User: The target is the iron-sulfur cluster assembly enzyme ISCU, from Sauria.
Target sequence: MAALRASGVRAAVLLRPGLARPPPAAGYHEKVVDHYENPRNVGSLDKKAKNVGTGLVGAPACGDVMKLQVEVDENGKIIDARFKTFGCGSAIASSSLATEWVKGKTVDEALKIKNTDIAKELCLPPVKLHCSMLAEDAIKAALADYKLKQGPNPAGPEKSTASM
Starting nanobody, numbered straight along the chain: QVQLQESGGGLVQPGGSLRLSCAASGLTYDRYSMSWYRQAPGKERELVATTLSTGIVIQYADSVKGRFTISRDNAKNTVSLQMNSLKPEDTAVYYCNLDLLKYGDDDDYWGQGTQVTVSS

Predicted complex (target, then binder):
């Protein structure tokens, strides 16, 4: 037991059953712990639907992967958002918060969400700021995918018969 | 080509327990989530619980928190759902879902479903 204080030992190997227990309370702000333990909006949307935008982004160094999807109604409002994230507690919290913040916003409003806003809300330490950048990138990727699916003007049948 | 096989469904009285299992075969990629969904007759399919390939639990539906526990057996590529204190409202077909978090291909996979019926 005293050897555990030395910490030079490969403690991660010795803690096999406990590897799924991250140390969130020790190193994370209360809001990160909340989003990590009670993530909002986990799941998937149909990526083939015209009204669904999908962003899939990753961090090469640690293999974090963040998928964020948005469902947009006919008025340009985000009515649902879902995520699945493989990563640390800060990455999960950032994507969880991101889905919460984009719901109810228009596409243009959601594009204004910045990593610095996410990092402030979650009180991320400097070494974890990349997680908030990844979340902003996921939002932008999802909205870009959505916009690509809309094609030209979605103004309706009158324009499609008259213009061309 | 990932394949999912659910088992463990059945008929149980209110207050009883069941344990569902989902075995995955054909996995060659290690960044994925496994989830349980359920669909009652005439209702939309809803998320029940999700865990990552690392075993980290990332969500339960509010209606099942404290009663259901998702867990993973890494040696068998199996995810389980322990369902305690079952209620008639839990009656549904339960589906296992596996979602690959992979660039350029984000298809997900579904099992055939297993019926859970909670009835006196």
């Amino acid at each position: 037991m005293a050897a555990l204080r030395a910490s030079g030992v490969r403690a991660a190997v010795l803690l096999r059953p406990g590897l799924a227990r991250p140390p969130p309370a020790a190193g994370y702000h209360e809001k990160v712990v909340d989003h990590y333990e009670n993530p909002r909006n986990v799941g998937s949307l149909d990526k083939k639907a015209k009204n669904v935008g999908t962003g899939l982004v990753g961090a090469p160094a640690c293999g974090d992967v963040m998928k964020l999807q948005v469902e947009v109604d006919e008025n340009g409002k985000i009515i649902d958002a879902r995520f699945k994230t493989f990563g640390c507690g800060s990455a999960i919290a950032s994507s969880s918060l991101a889905t919460e913040w984009v719901k109810g916003k228009t596409v243009d409003e959601a594009l204004k969400i910045k990593n610095t806003d996410i990092a402030k809300e979650l009180c991320l330490p400097p070494v974890k700021l990349h997680c908030s950048m990844l979340a902003e990138d996921a939002i932008k990727a999802a909205l870009a995918d959505y916009k690509l699916k809309q094609g030209p003007n979605p103004a309706g049948p009158e324009k499609s018969t008259a213009s061309m | 080509q990932v394949q999912l096989q659910e088992s463990g469904g059945g008929l149980v009285q209110p207050g009883g327990s069941l344990r569902l299992s989902c075995a995955a075969s054909g996995l060659t990629y290690d960044r994925y989530s496994m989830s349980w969904y359920r669909q009652a007759p005439g209702k939309e399919r809803e998320l029940v619980a999700t865990t990552l390939s690392t075993g980290i639990v990332i969500q339960y539906a509010d209606s099942v928190k404290g009663r259901f526990t998702i867990s993973r057996d890494n040696a068998k590529n199996t995810v389980s759902l322990q369902m305690n204190s079952l209620k008639p409202e839990d009656t549904a077909v339960y589906y296992c879902n596996l979602d690959l978090l992979k660039y350029g291909d984000d298809d997900d996979y579904w099992g055939q479903g297993t019926q859970v019926t909670v009835s006196s």
All structures here are computed, and every shift in binding is a prediction, not a measurement. Take the start as the baseline, meaning the best design so far. I hope you don't mind my asking, but does D30E + L101H + D108E reduce how well the binder holds onto the target?

Advisor: Yes, the predicted hold is reduced, so the baseline stays. In the baseline, the binder's Leu101, in CDR3, rests against Val65 and Lys84 of the target. Asp30, in CDR1, only grazes target Phe86, and Asp108 has no steady contact. The variant's modelled pose is too uncertain to describe new contacts. Histidine is more polar than leucine, so it may suit the ground beside Val65 less well, but the three changes can't be separated.

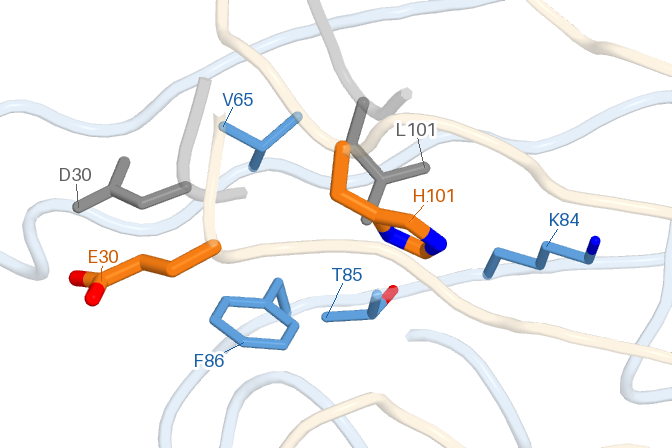
Close-up of L101H and D30E near target Val65, Lys84, Thr85 and Phe86, with the old side chains gray, the new ones orange and the target blue. Only one of the repeated predictions is pictured each time, with dashes for its possible hydrogen bonds; some don't hold up in repeat predictions, and the text doesn't count them.

User: Comment on whether D99S + D106R + D107I favours or disfavours binding to the target.

Advisor: It disfavours binding, according to the prediction, and the baseline is kept. All three positions are in CDR3. Binder Asp99 hydrogen-bonds to target Ser44 and forms salt bridges with Lys67 and Lys84, while Asp106 and Asp107 both pair with Lys47. The variant has no trustworthy pose, but its chemistry is clear: serine and isoleucine carry no charge, and arginine brings a positive one towards a lysine. Losing the match between acids and lysines is the likely reason, with no way to say which change costs most.

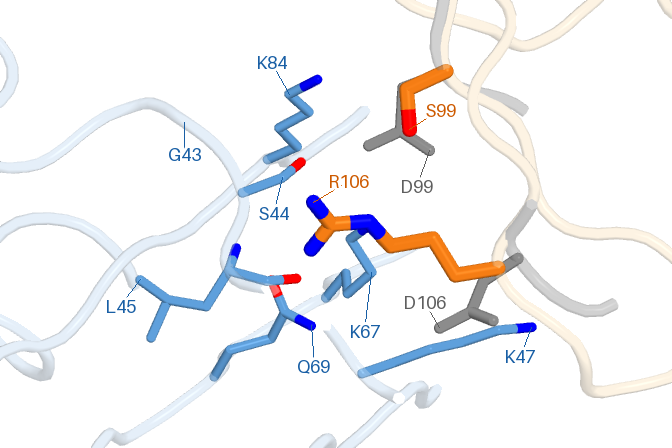
Close-up of D106R and D99S, laid onto the earlier design's pose, with target Gly43, Ser44, Leu45, Lys47, Lys67, Gln69 and Lys84.

User: Evaluate the effect of R31Y on the affinity of the binder for the target.

Advisor: Predicted affinity decreases, so Arg31 remains in the baseline. This CDR1 side chain hydrogen-bonds to the backbone of target Gly63 and lies against Gly63, Val65 and Phe86. Tyrosine could still offer a ring to Val65 and Phe86, but the model doesn't place it reliably. Loss of the arginine's hydrogen bond may be the cost; that is an inference, not something the variant's structure shows.

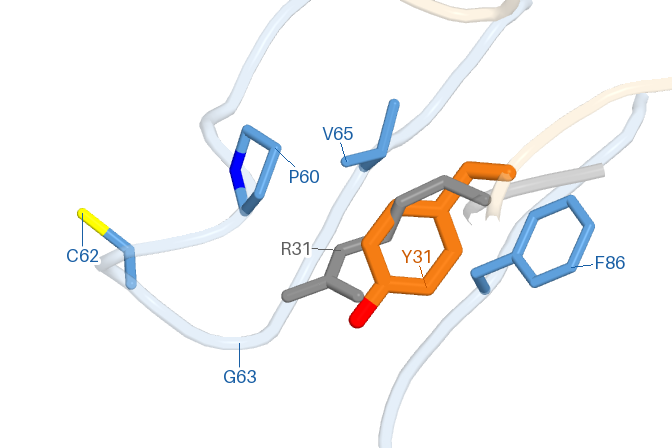
Close-up of R31Y beside target Pro60, Cys62, Gly63, Val65 and Phe86.

User: Rank D99E against the baseline: which binds the target more strongly?

Advisor: The variant appears stronger in the prediction, and D99E joins the baseline. Glu99 keeps what Asp99 had: the hydrogen bond to target Ser44 and the salt bridges with Lys67 and Lys84. Its packing moves from Lys84 to Lys67. Both residues are acidic, so charge alone can't explain the gain. Glutamate's longer side chain may simply suit these lysines better, though the contacts don't settle it.

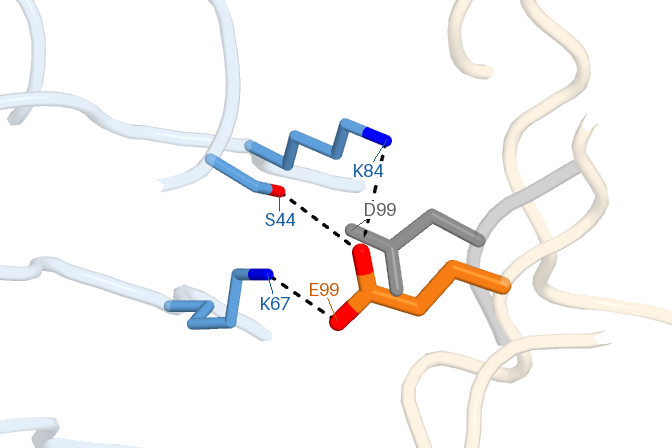
Close-up of D99E with target Ser44, Lys67 and Lys84.

User: If you can, please tell me: with the R31Y + T54S + V57P + G104D variant, does the binder become less sticky toward the target?

Advisor: No, it is predicted to become much stickier, and all four changes are carried forward. In the D99E baseline, binder Arg31 packs against target Gly63 and Phe86, without its earlier hydrogen bond; the other three positions have no steady contact. Now Tyr31 lies against Pro60, Val65 and Phe86, and Ser54 meets Phe86. Pro57, in CDR2, settles against Pro39, Val42, Phe83 and Ile92. Asp104 still touches nothing steadily. Nearby, Ile56 gains Ile92, Tyr103 gains Leu56, and the Gln59 side chain hydrogen-bonds to the backbone of Asn41. The added nonpolar contact plausibly drives the gain, but no single change can claim it.

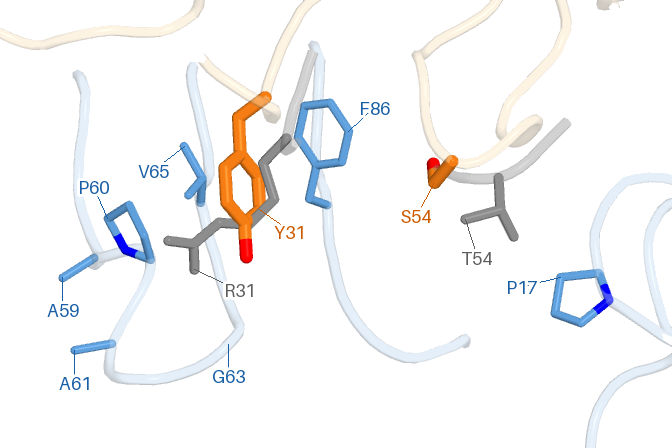
Close-up of R31Y and T54S with target Pro17, Ala59, Pro60, Ala61, Gly63, Val65 and Phe86.

User: Does Y29H + Y31K + P57N reduce how well the binder holds onto the target?

Advisor: Yes, the predicted hold is greatly reduced, and the baseline is unchanged. Binder Tyr29 had only a light touch on target Pro60, which His29 loses. Lys31 reaches Gly63 and Phe86 but gives up Pro60 and Val65. Asn57 keeps Pro39 and Val42 and its side chain hydrogen-bonds to the backbone of Thr85, yet it loses Phe83 and Ile92. The pose also shifts, costing Leu52 its contact with Lys84 and Leu101 its contact with Val65. Polar side chains replacing nonpolar contact is a reasonable explanation for the set as a whole.

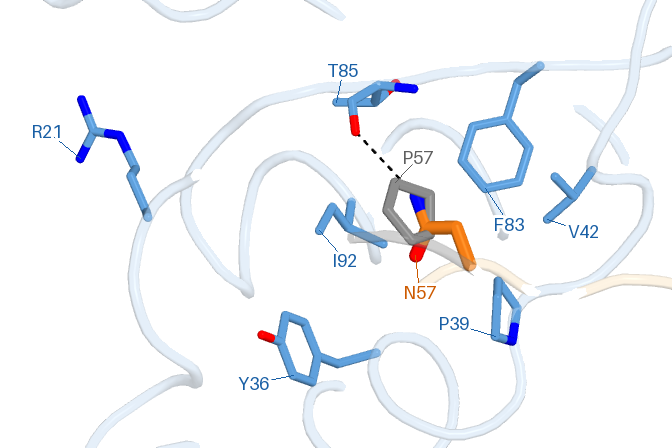
Close-up of P57N with target Arg21, Tyr36, Pro39, Val42, Phe83, Thr85 and Ile92.

User: Comment on whether Y29G favours or disfavours binding to the target.

Advisor: It disfavours binding in the prediction, so Tyr29 stays. Here the change stands alone. The tyrosine's slight contact with target Pro60 disappears, since glycine has no side chain to replace the ring. That small loss may contribute, though so light a contact hardly accounts for the result by itself.

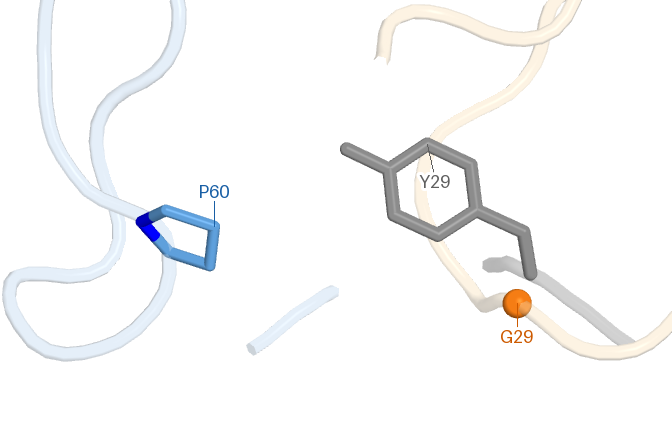
Close-up of Y29G beside target Pro60.

User: Evaluate the effect of Y29W + L52H + S53Q + Q59V on the affinity of the binder for the target.

Advisor: Predicted affinity drops sharply, and none of these changes is kept. In the baseline, binder Leu52 packs against target Lys84, Thr85 and Phe86. The Gln59 side chain hydrogen-bonds to the backbone of Pro39, Asn41 and Val42, also resting on Val42. Tyr29 and Ser53 make only light contacts, with Pro60 and Phe86. No dependable pose shows what replaces them. Valine's side chain cannot form glutamine's hydrogen bonds, which probably hurts, but the share of each change is unknown.

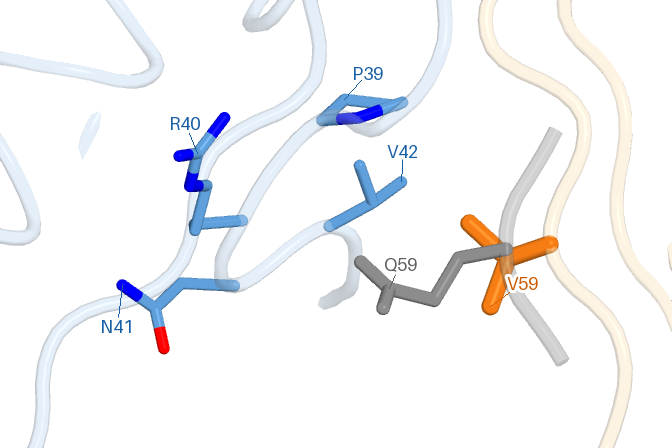
Close-up of Q59V with target Pro39, Arg40, Asn41 and Val42.

User: Rank Y29S + I56L + P57S + D106S against the baseline: which binds the target more strongly?

Advisor: The baseline binds far more strongly, by prediction, and it stands. Its Ile56 packs against target Tyr36 and Ile92, and its Pro57 against Pro39, Val42, Phe83 and Ile92. Asp106 packs on Lys47 and hydrogen-bonds to it through its own backbone, while Tyr29 lightly touches Pro60. The variant's pose is unreliable. Serine at position 57 offers less nonpolar surface than proline, a likely handicap here, but the loss belongs to the combination.

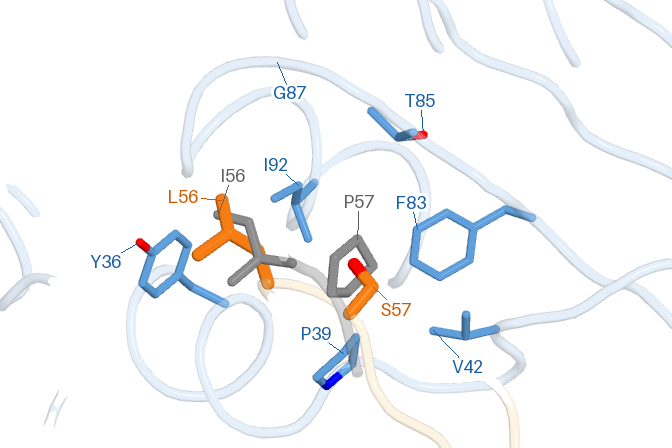
Close-up of P57S and I56L with target Tyr36, Pro39, Val42, Phe83, Thr85, Gly87 and Ile92.

User: With the L101N variant, does the binder become less sticky toward the target?

Advisor: Yes, much less sticky in the prediction, so the baseline retains Leu101. That leucine now packs against target Val65, Lys84 and Phe86. Asparagine's placement is uncertain, but it is polar where leucine is nonpolar, a poor match for Val65 and Phe86. As this is the only change, the large loss can be assigned to position 101, even if the mechanism remains an inference.

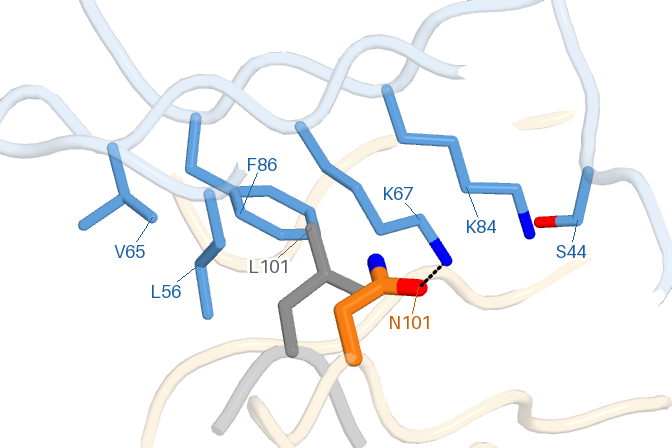
Close-up of L101N with target Ser44, Leu56, Val65, Lys67, Lys84 and Phe86.

User: Does Y32D reduce how well the binder holds onto the target?

Advisor: Yes, the hold is predicted to weaken greatly, and the change is dropped. Both binder Tyr32 and its replacement Asp32 only brush target Phe86, so the direct contact explains little. The pose shifts, however: Thr50 loses Val42, and Leu52 loses Lys84 and Thr85, while Ile58 gains Val42. A negative charge beside a nonpolar ring may be unwelcome, which would fit this result.

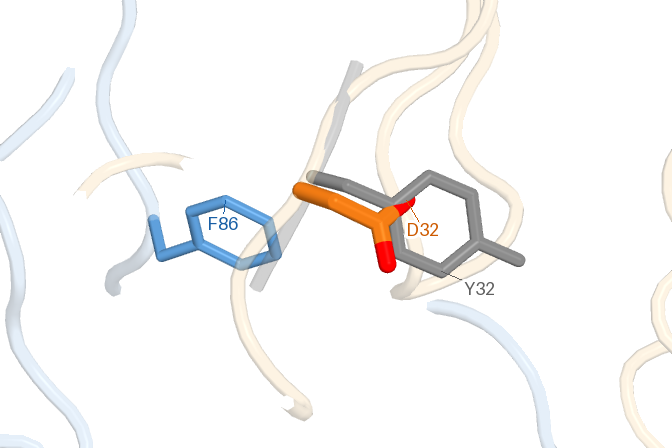
Close-up of Y32D beside target Phe86.

User: Comment on whether Y29F + Y32E + L101M favours or disfavours binding to the target.

Advisor: It strongly disfavours binding, as predicted, leaving the baseline as it was. Phe29 loses the light contact with target Pro60, and Glu32 still only skims Phe86. Met101 keeps Lys84 and Phe86 but loses Val65. Glutamate again puts a negative charge near Phe86, a plausible problem, though the changes at 29 and 101 could also contribute.

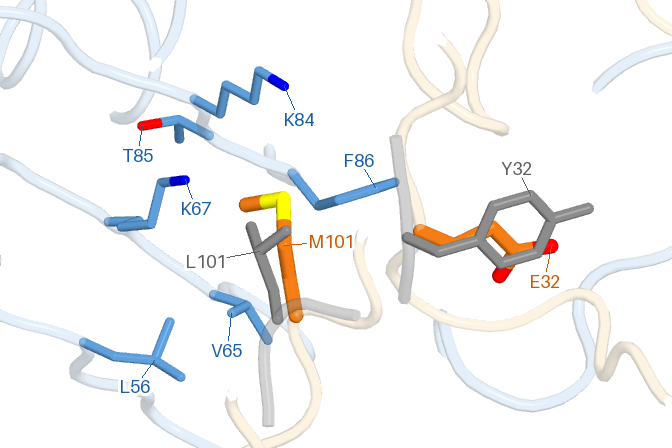
Close-up of L101M and Y32E with target Leu56, Val65, Lys67, Lys84, Thr85 and Phe86.

User: Evaluate the effect of D30F + Y103S + D105E on the affinity of the binder for the target.

Advisor: Predicted affinity increases, and all three changes enter the baseline. Asp30 had no steady contact; Phe30 packs against target Phe86. Ser103 keeps only a trace of Tyr103's contact with Leu56, and Glu105 lightly touches Lys47, as Asp105 did. The new contact between aromatic side chains may outweigh what is lost at 103, but the changes were not tested separately.

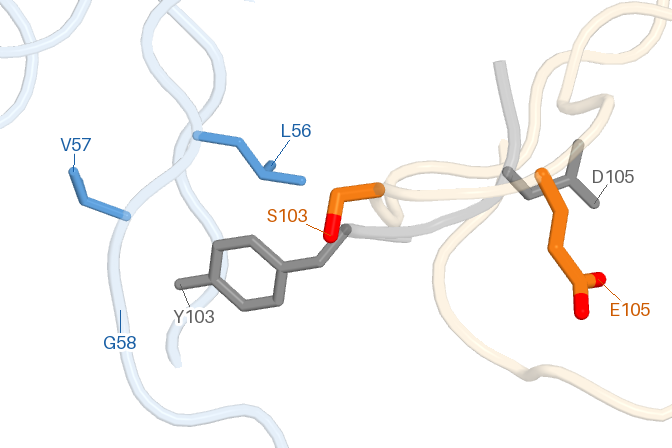
Close-up of Y103S and D105E with target Leu56, Val57 and Gly58.

User: Rank F30D + S54P + K102T against the baseline: which binds the target more strongly?

Advisor: The baseline is predicted to bind far more strongly, so it carries on. Asp30 merely grazes target Phe86, where Phe30 packed against it. Pro54 still packs on Phe86, and Thr102 has light contacts with Lys47 and Leu56. With a shifted pose, Leu52 loses Thr85 and Phe86, and Pro57 loses Val42. Replacing an aromatic ring with a charged side chain at 30 probably hurts, but the other changes may share the blame.

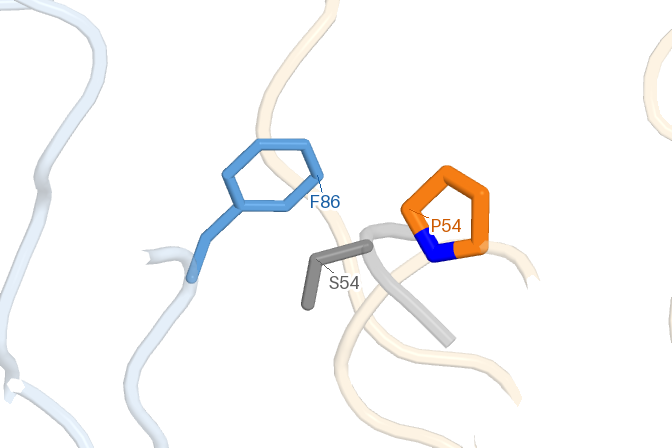
Close-up of S54P beside target Phe86, with the old binder laid onto the new pose.

User: With the S54V variant, does the binder become less sticky toward the target?

Advisor: Yes, far less sticky by prediction, and Ser54 stays in the baseline. Val54 loses the serine's contact with target Phe86. The pose shifts too: Phe30 also loses Phe86, and Leu52 loses Lys84 and Thr85. Valine is the more nonpolar residue, so polarity doesn't explain this. Its greater bulk might disturb the fit, but the contacts show only what is lost, not why.

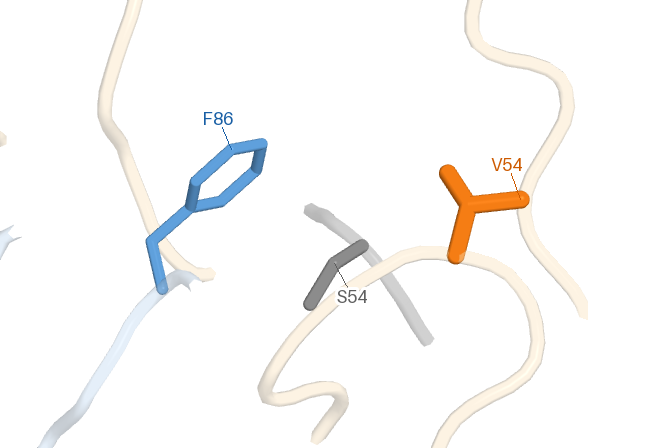
Close-up of S54V beside target Phe86.

User: Which design is best overall, and what does this target want from a binder?

Advisor: The best is the D30F + Y103S + D105E variant, which also carries D99E and R31Y + T54S + V57P + G104D. It is predicted to bind far more strongly than the start.
Final design: QVQLQESGGGLVQPGGSLRLSCAASGLTYFYYSMSWYRQAPGKERELVATTLSSGIPIQYADSVKGRFTISRDNAKNTVSLQMNSLKPEDTAVYYCNLELLKSDEDDDYWGQGTQVTVSS

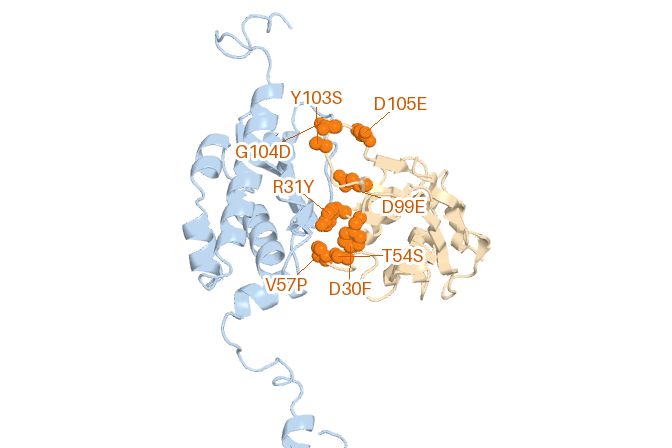
The whole final complex, with the target pale blue, the binder pale orange and the side chains that differ from the start shown as orange spheres.

The predictions favour nonpolar contact around target Val65 and Phe86, framed by acids that meet its lysines. Leucine suits binder position 101: asparagine alone is costly there, and histidine and methionine appear only in losing combinations. Leu52 supports the same area. Aromatic residues at 30 and 31 look favourable in the final setting, although R31Y alone loses in the starting design. Tyr29 is worth keeping despite its light contact.

In CDR2, Pro57 and Ile56 cover the patch formed by target Tyr36, Pro39, Val42, Phe83 and Ile92, while Gln59 supplies side-chain hydrogen bonds to the backbone of Asn41 and Val42. Small Ser54 is preferred over valine. Glu99 is favoured for Lys67, Lys84 and Ser44, and Asp107 for Lys47.

What the predictions advise against is an acid at 32, clearest with Y32D, and polar replacements at 101. Removing the acids at 99, 106 and 107 together also looks unwise, as does replacing Pro57 with asparagine or serine, though those losses come from combined changes and remain less certain.